Side-chain swaps in a nanobody modelled against a Methanoregula regulator

A leucine on a helix of the target, with lysines close by, marks the site considered here. The target is a putative transcriptional regulator from Methanoregula, possibly a single domain of it, and the binder is a nanobody. All structures and binding effects are computed rather than measured.

Target sequence: MREEEIFGRMLQEERKAKNISQEKLAKLAGLDRTFISLIENGKRSPTFSTILKICSSLDIAPSELFSIYEKKDPDYRIRKGGKQ

Starting nanobody: QVQLQESGGGLVQPGGSLRLSCAASGRISSILVMGWFRQAPGKGREFVASINFILDRTDYTDSVKGRFTISRDNAKNTMYLQMNNLKPEDTATYYCARVRGWSGIFEVEDAIHWGQGTQVTVSS

Modelled complex:
Amino acid sequence: MREEEIFGRMLQEERKAKNISQEKLAKLAGLDRTFISLIENGKRSPTFSTILKICSSLDIAPSELFSIYEKKDPDYRIRKGGKQ
Amino acid sequence: QVQLQESGGGLVQPGGSLRLSCAASGRISSILVMGWFRQAPGKGREFVASINFILDRTDYTDSVKGRFTISRDNAKNTMYLQMNNLKPEDTATYYCARVRGWSGIFEVEDAIHWGQGTQVTVSS
């Protein structure tokens, strides 16, 4: 799905910016590396629990992660106030 | 910023017990996982135990399983390490740390904030 592709790409960028491998992120989060790869490639939608584990492992607030997501999702119109 | 202060170290005979404390202050809302590490003279710092503050899940290095218990006070920002049946090889400086991650065994580079350390000496 489009949202999963955007989220996965964002996650990959944030992980790489912190110099954390997929294997290391998986270990820190208590997840499989294959699962991290599927999320990053847009092949899996993470649960809320999975998002919290990833945020703790990247040392990033969940609110900050979603702020980054909103900047990367051009079709997210609710926050833009496009109602006239 | 998180600030961590250990206490409770000392000299103890083999087979004895000590309880270490780690008090956290500052931006404590960012603390999800805490751990204990130790550094023996002339050696690198190594993981001892961790606790996830959401789940109260604990994890230990193999050499301390069954002898050490990590815990926390639910109402306070304090973590503990109960050390029983102490052995000479447990002699080290013990550090508490806030670590990135969710659960499991952690490495030194996973620590974001460190305490100053408390000395534990196990000697006849």

Numbering runs sequentially along each chain and follows no antibody scheme. In the starting model, the binder's CDR3 loop lies across that leucine, target Leu28, and reaches target Lys24, Lys27, Ala29, Lys53 and Ser56 on helices and Asp59 in a loop. Every swap is in the binder, and each design is compared with the baseline, the best design up to that point.

The first design carries p.Arg100Ile, in CDR3, where the arginine rests against target Leu28 and Asp59. In complex with the target, this is predicted to be a strongly affinity-reducing change. No reliable binding geometry emerges. A short, branched side chain probably cannot replace the arginine's reach or its positive charge near an aspartate.

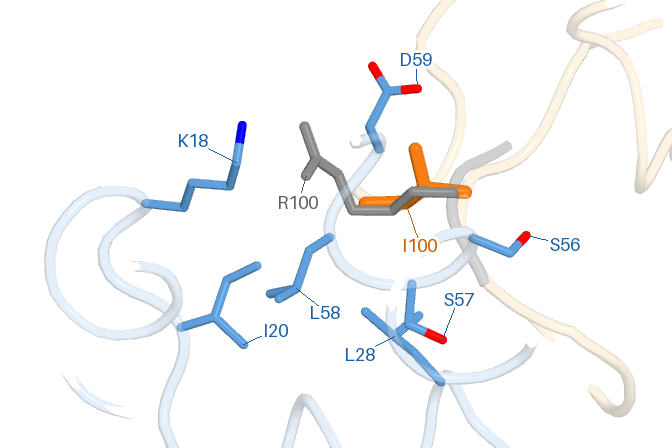
The p.Arg100Ile swap near target Leu28 and Asp59, with the old side chain gray, the new one orange and target residues blue. Each close-up shows one of several predicted models, with close polar atoms joined by dashes; only those that persist from model to model count as bonds in the text.

The swap p.Glu107Leu replaces a CDR3 glutamate that forms salt bridges with target Lys24 and Lys27. Predicted affinity is greatly diminished versus the baseline, and the model cannot place the binder with certainty. Leucine offers the lysines no counter-charge, which is the likely cost.

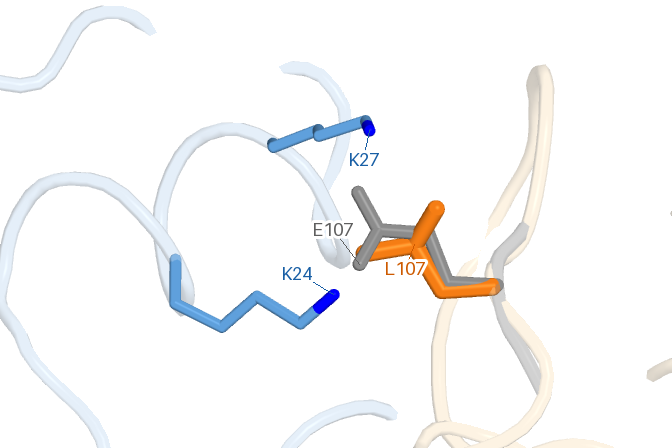
The p.Glu107Leu variant laid onto the earlier pose, beside target Lys24 and Lys27.

With p.Gly101His, a side chain is added to a CDR3 residue whose backbone hydrogen-bonds to target Ser56. The computed result reads as a large loss in affinity, with no dependable pose. Glycine lets backbones approach closely and adopt unusual angles, and an imidazole ring may interfere with either.

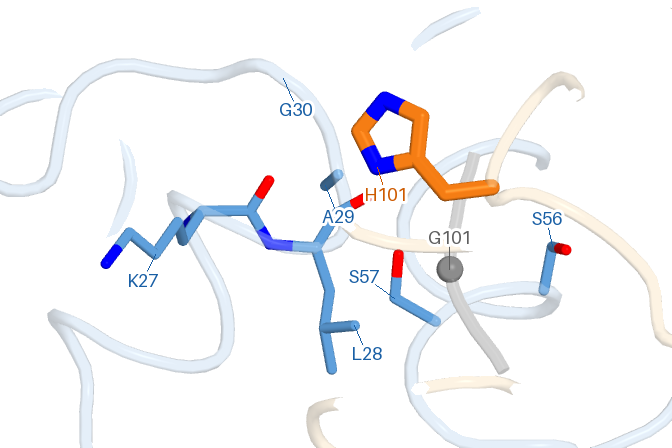
The p.Gly101His swap with target Lys27, Leu28, Ser56 and Ser57.

The design p.Gly101His/p.Ser103Val alters both the glycine bonded to target Ser56 and a CDR3 serine that grazes target Lys27 and Leu28. With these swaps, the binder is expected to grip far more loosely than the baseline does. Its position is again uncertain. The histidine alone gives a similar loss, so little can be inferred about the valine.

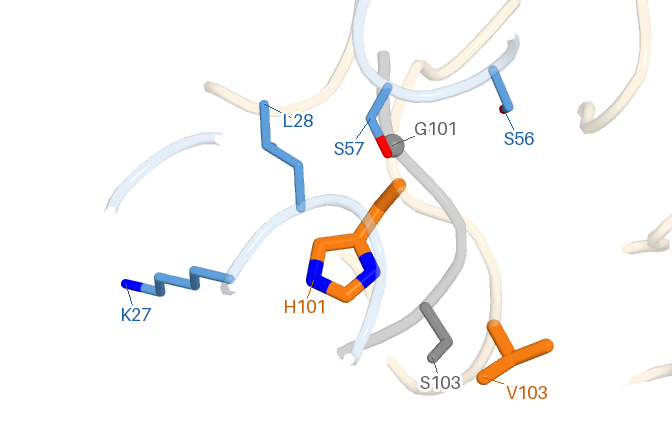
The p.Gly101His/p.Ser103Val swaps near target Lys27, Leu28 and Ser56.

In p.Arg100Phe/p.Asp110Ser, the arginine lying against target Leu28 and Asp59 is replaced along with a CDR3 aspartate that pairs with target Lys24 and touches Leu28. According to the structural model, the combination sharply decreases binding. No trustworthy pose is found. Each swap removes a charge complementary to the nearby target surface, but their shares of the loss cannot be separated.

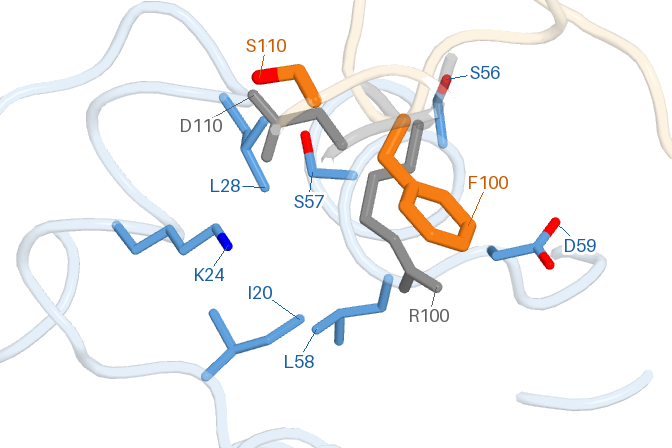
The p.Arg100Phe/p.Asp110Ser swaps with target Lys24, Leu28 and Asp59.

The swap p.Arg98Tyr removes the CDR3 arginine that makes a salt bridge to target Asp59. Next to the baseline, the variant is predicted to bind worse. Its placement is unresolved, though the drop is smaller than in the preceding designs. Tyrosine can donate a hydrogen bond, but presumably cannot stand in for the ion pair.

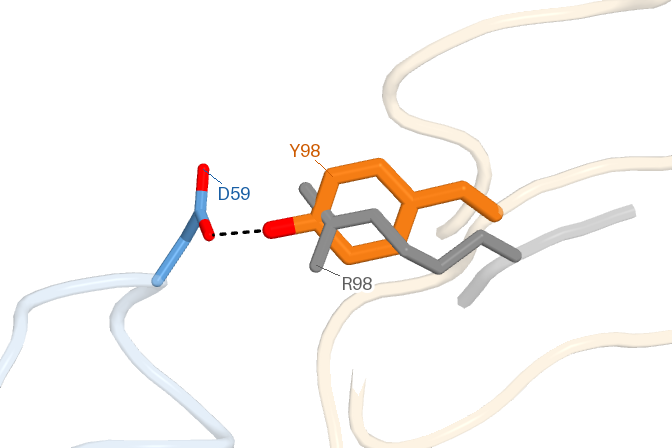
The p.Arg98Tyr swap beside target Asp59.

In CDR2, p.Leu55Glu changes a leucine that has no consistent contact with the target. In the modelled complex this is an affinity-enhancing change, and the design becomes the baseline. Glu55 just reaches target Lys53, and binder Trp102 now also lies against target Ser56. An acidic group near a lysine may be favorable, although no salt bridge is seen.

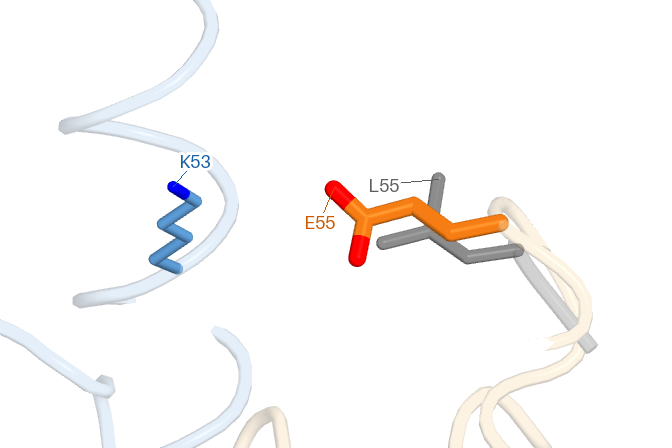
The p.Leu55Glu swap near target Lys53.

The design p.Trp102Phe alters the CDR3 tryptophan that nestles against target Ala29, Leu52, Lys53 and Ser56 while forming a backbone hydrogen bond with Leu28. Computed affinity falls relative to the baseline. Phenylalanine keeps the bond and the contacts with Ala29 and Lys53, but loses Leu52 and Ser56. The smaller ring apparently covers too little of this surface between the helices.

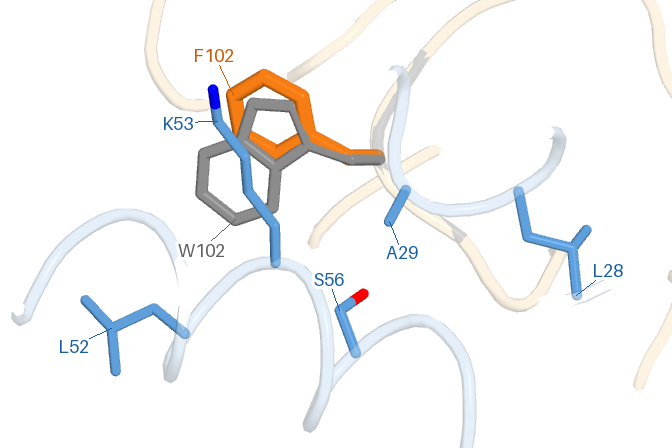
The p.Trp102Phe swap among target Leu28, Ala29, Leu52, Lys53 and Ser56.

With p.Arg100Lys, the arginine touching target Leu28 and Asp59 gives way to another basic residue. The prediction suggests no real difference in affinity, and the baseline stands. Lysine retains the contact with Leu28 but not with Asp59. Given the isoleucine result, a long, flexible, positive side chain seems to matter more than that particular contact.

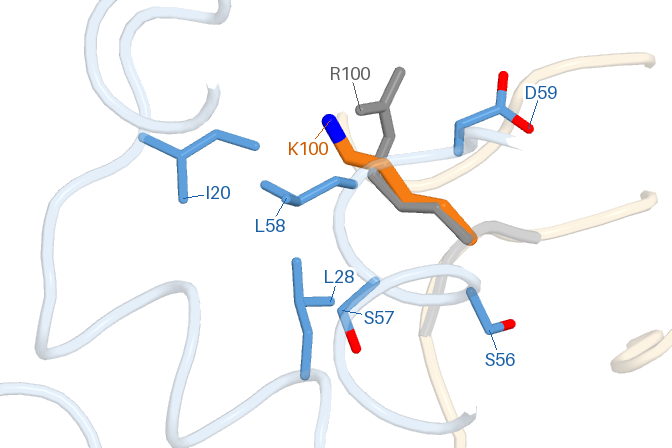
The p.Arg100Lys swap with target Ile20, Leu28 and Asp59.

Made on its own, p.Ser103Val replaces a serine that now brushes target Lys27, Leu28 and Gly30. The binder is expected to hold the target more tightly than the baseline does, and the swap is carried forward. Val103 forms a backbone-to-backbone hydrogen bond with target Leu28. Because the side chain takes no part in that bond, its branching may help by steadying the loop. The earlier loss with p.Gly101His/p.Ser103Val thus most likely reflects the histidine.

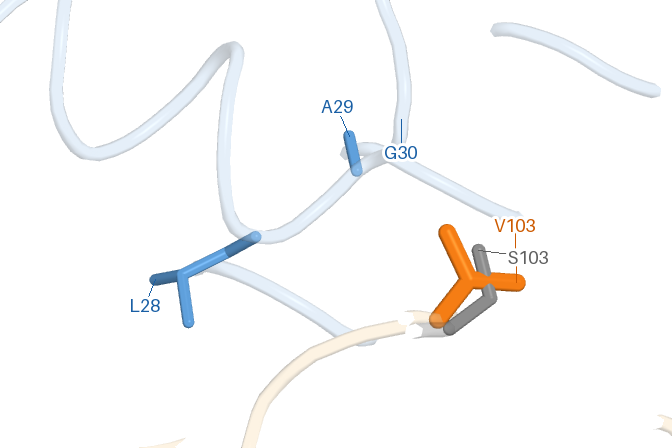
The p.Ser103Val swap beside target Leu28, Ala29 and Gly30.

In CDR1, p.Leu32Ile changes a leucine that only skims target Ser56. The structural model indicates increased binding, and this design becomes the baseline. Ile32 sits properly against Ser56. The two side chains are isomers, so the gain probably comes from shape, with branching nearer the backbone giving a closer fit.

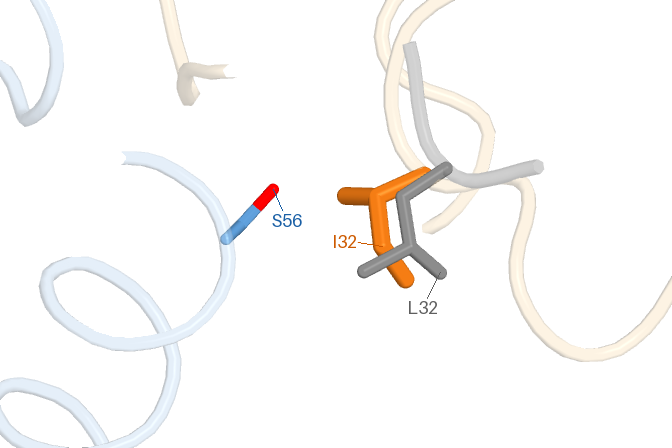
The p.Leu32Ile swap next to target Ser56.

The design p.Ile32Val/p.Ile105Pro shortens that same residue against target Ser56 and replaces a CDR3 isoleucine in marginal contact with target Lys27. Compared with the baseline, the variant is predicted to bind better, and both swaps are kept. Val32 still meets Ser56, Pro105 remains at the fringe of Lys27, and binder Val103 gains contact with target Gly30. Valine preserves the branching near the backbone and proline may stiffen the loop, but neither can be credited separately.

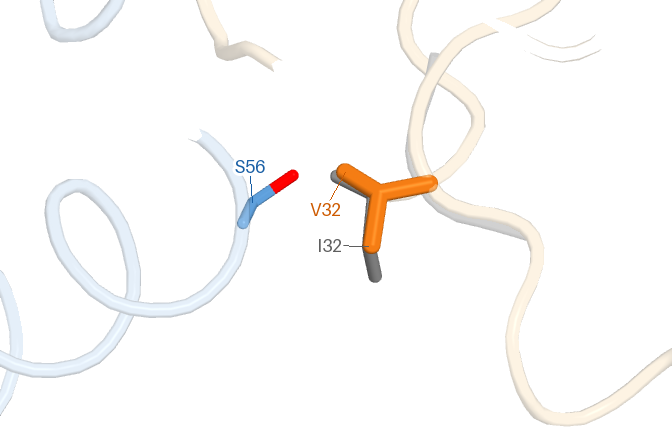
The p.Ile32Val swap next to target Ser56.

The swap p.Arg100Lys recurs on this baseline, where the arginine lies along target Ile20, Leu28, Ser57 and Asp59. It is computed to be an affinity-neutral change, so the arginine stays. Lysine keeps only the contact with Leu28. The contacts do not explain why so much can be shed, though the retained charge may be what counts.

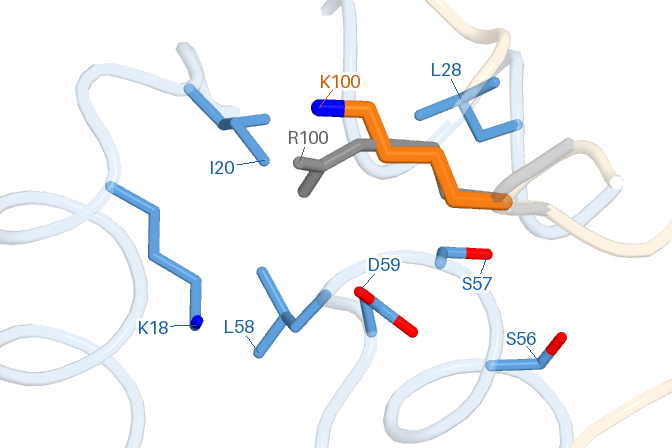
The p.Arg100Lys swap among target Ile20, Leu28, Ser57 and Asp59.

In p.Gly101Asn/p.Asp110Gln, amides replace the glycine bonded to target Ser56 and the aspartate that pairs with target Lys24 and touches Leu28. Predicted affinity drops far below the baseline, and no convincing pose remains. Crowding at position 101 and the missing charge at position 110 are both plausible causes, and this design cannot distinguish them.

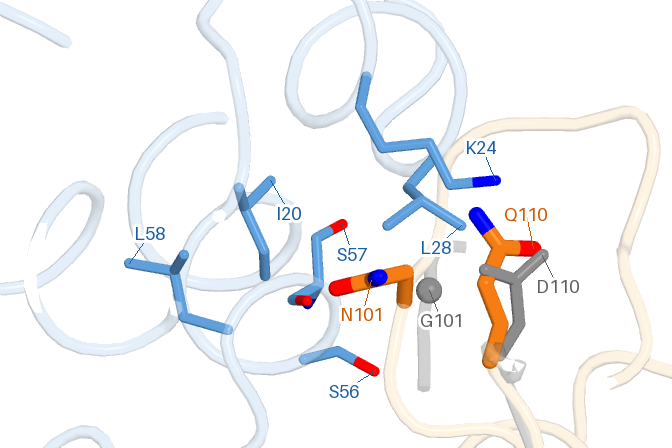
The p.Gly101Asn/p.Asp110Gln variant laid onto the earlier pose, with target Lys24, Leu28 and Ser56.

The swap p.Phe106Leu changes a CDR3 phenylalanine whose side chain leans on target Leu28. The model points to a loss in affinity. Leu106 makes no lasting contact with the target, and a new hydrogen bond from binder Arg100 to the backbone of target Leu58 does not compensate. Hydrophobicity alone seems insufficient, with the ring probably needed to reach Leu28.

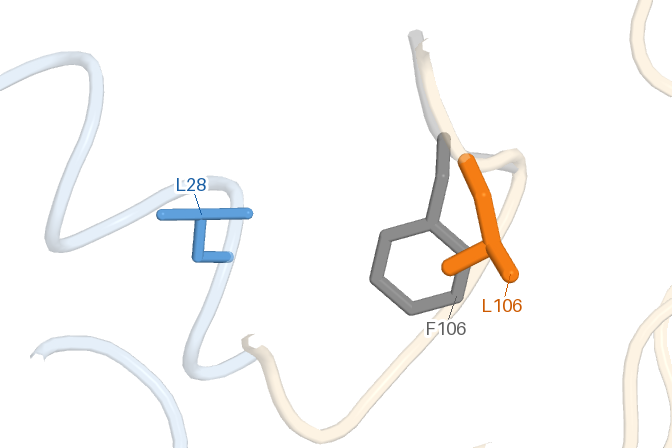
The p.Phe106Leu swap beside target Leu28.

The design p.Trp102Ile returns to the tryptophan that bonds to the backbone of target Leu28 and contacts Ala29, Leu52, Lys53 and Ser56. Once this swap is made, the binder is expected to grip much more loosely than the baseline does. Isoleucine keeps the backbone bond and touches Lys53 and Ser56, but loses Ala29 and Leu52. Elsewhere, binder Val32 leaves target Ser56, Glu107 loses its salt bridge with target Lys27, and Asp110 lifts off target Leu28. New hydrogen bonds, from binder Arg100 to the backbone of target Leu58 and between the binder Pro105 backbone and target Lys27, do not offset this. Together with the phenylalanine result, this suggests that the broad indole both fills its site and helps seat the loop.

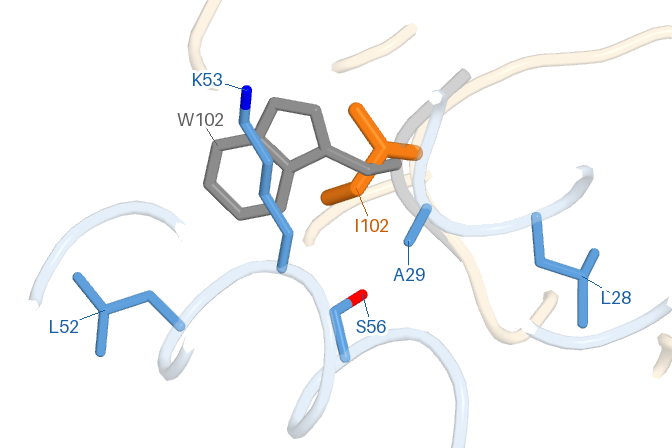
The p.Trp102Ile swap among target Leu28, Ala29, Leu52, Lys53 and Ser56.

With p.Gly101Ile, a branched hydrophobic residue replaces the glycine whose backbone bonds to target Ser56. According to the model, binding decreases greatly, and the complex has no well-defined arrangement. As with histidine, there is probably too little room or backbone freedom to accept the side chain.

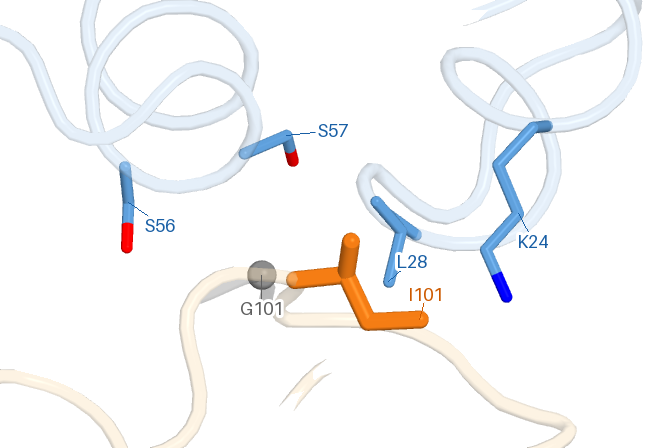
The p.Gly101Ile variant laid onto the earlier pose, near target Leu28, Ser56 and Ser57.

The swap p.Gly101Arg puts a long, charged side chain on the same Ser56-bonded position. Next to the baseline, the variant is predicted to bind far worse. The pose shifts, and Arg101 gives up target Ser56 to touch Leu28 and hydrogen-bond to the backbone of Lys27. Binder Arg100 loses target Ile20 and Asp59, and Val103 loses its backbone bond with target Leu28. Binder Arg27 instead pairs with target Glu64, while binder Ser30 and Ile54 meet target Ala61 and Leu52, respectively. The arginine seems to fit only by displacing the binder, and the new contacts appear to be poor substitutes.

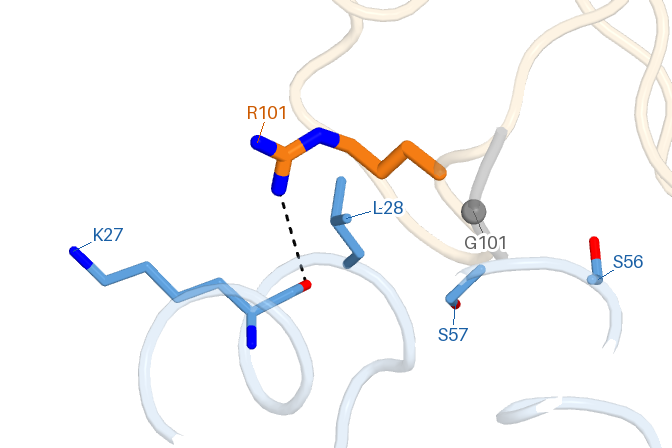
The p.Gly101Arg swap with target Lys27, Leu28, Ser56 and Ser57.

The design p.Gly101Pro/p.Pro105Asn replaces the glycine bonded to target Ser56 and the proline that lightly contacts target Lys27. The pair is predicted to be a strongly affinity-reducing change, with no credible pose. Proline lacks a backbone amide hydrogen and restricts backbone angles, so it is the likelier cause given the other results at position 101, although neither swap is isolated.

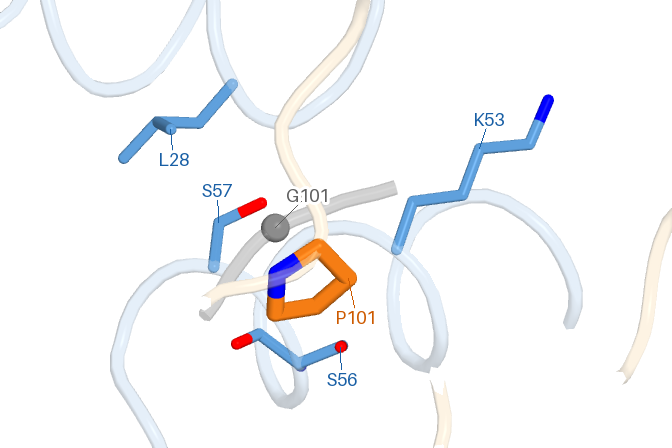
The p.Gly101Pro swap laid onto the earlier pose, near target Leu28, Lys53 and Ser56.

The best design overall is p.Leu32Val/p.Leu55Glu/p.Ser103Val/p.Ile105Pro relative to the start. It is predicted to bind far better than the starting nanobody, and its interface is modelled with confidence.

Final nanobody: QVQLQESGGGLVQPGGSLRLSCAASGRISSIVVMGWFRQAPGKGREFVASINFIEDRTDYTDSVKGRFTISRDNAKNTMYLQMNNLKPEDTATYYCARVRGWVGPFEVEDAIHWGQGTQVTVSS

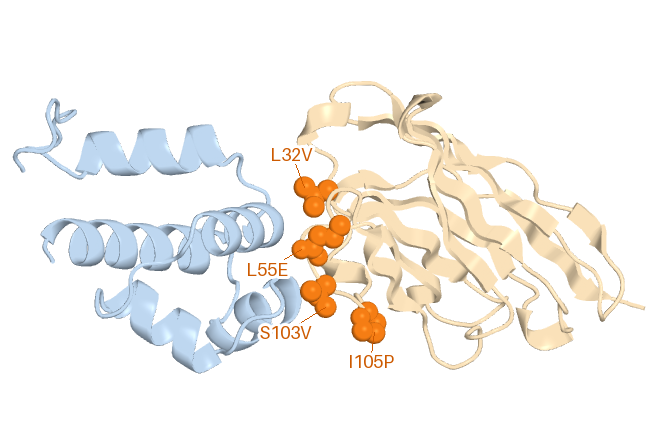
The whole final complex, with the target pale blue, the binder pale orange and side chains that differ from the start shown as orange spheres.

For this target, the predictions favor a CDR3 whose backbone lies close against the site, with binder Gly101 hydrogen-bonded to target Ser56 and binder Trp102 and Val103 to target Leu28. They favor glycine at position 101, the full tryptophan ring at 102 against target Ala29, Leu52, Lys53 and Ser56, and phenylalanine at 106 over target Leu28.

Around this core, they favor complementary charges. Binder Glu107 faces target Lys24 and Lys27, binder Arg98 pairs with target Asp59, and position 100 takes either arginine or lysine. Binder Asp110 also pairs with target Lys24, though its value is less certain because it is only swapped in combination. At the edges, the models prefer a beta-branched residue at 32 against target Ser56, glutamate at 55 near target Lys53, and valine at 103. Proline at 105 is supported only together with Val32.

The predictions argue against adding a side chain at position 101, shrinking the aromatic residues at 102 and 106, or exchanging the charged residues at 98, 100 and 107 for uncharged ones.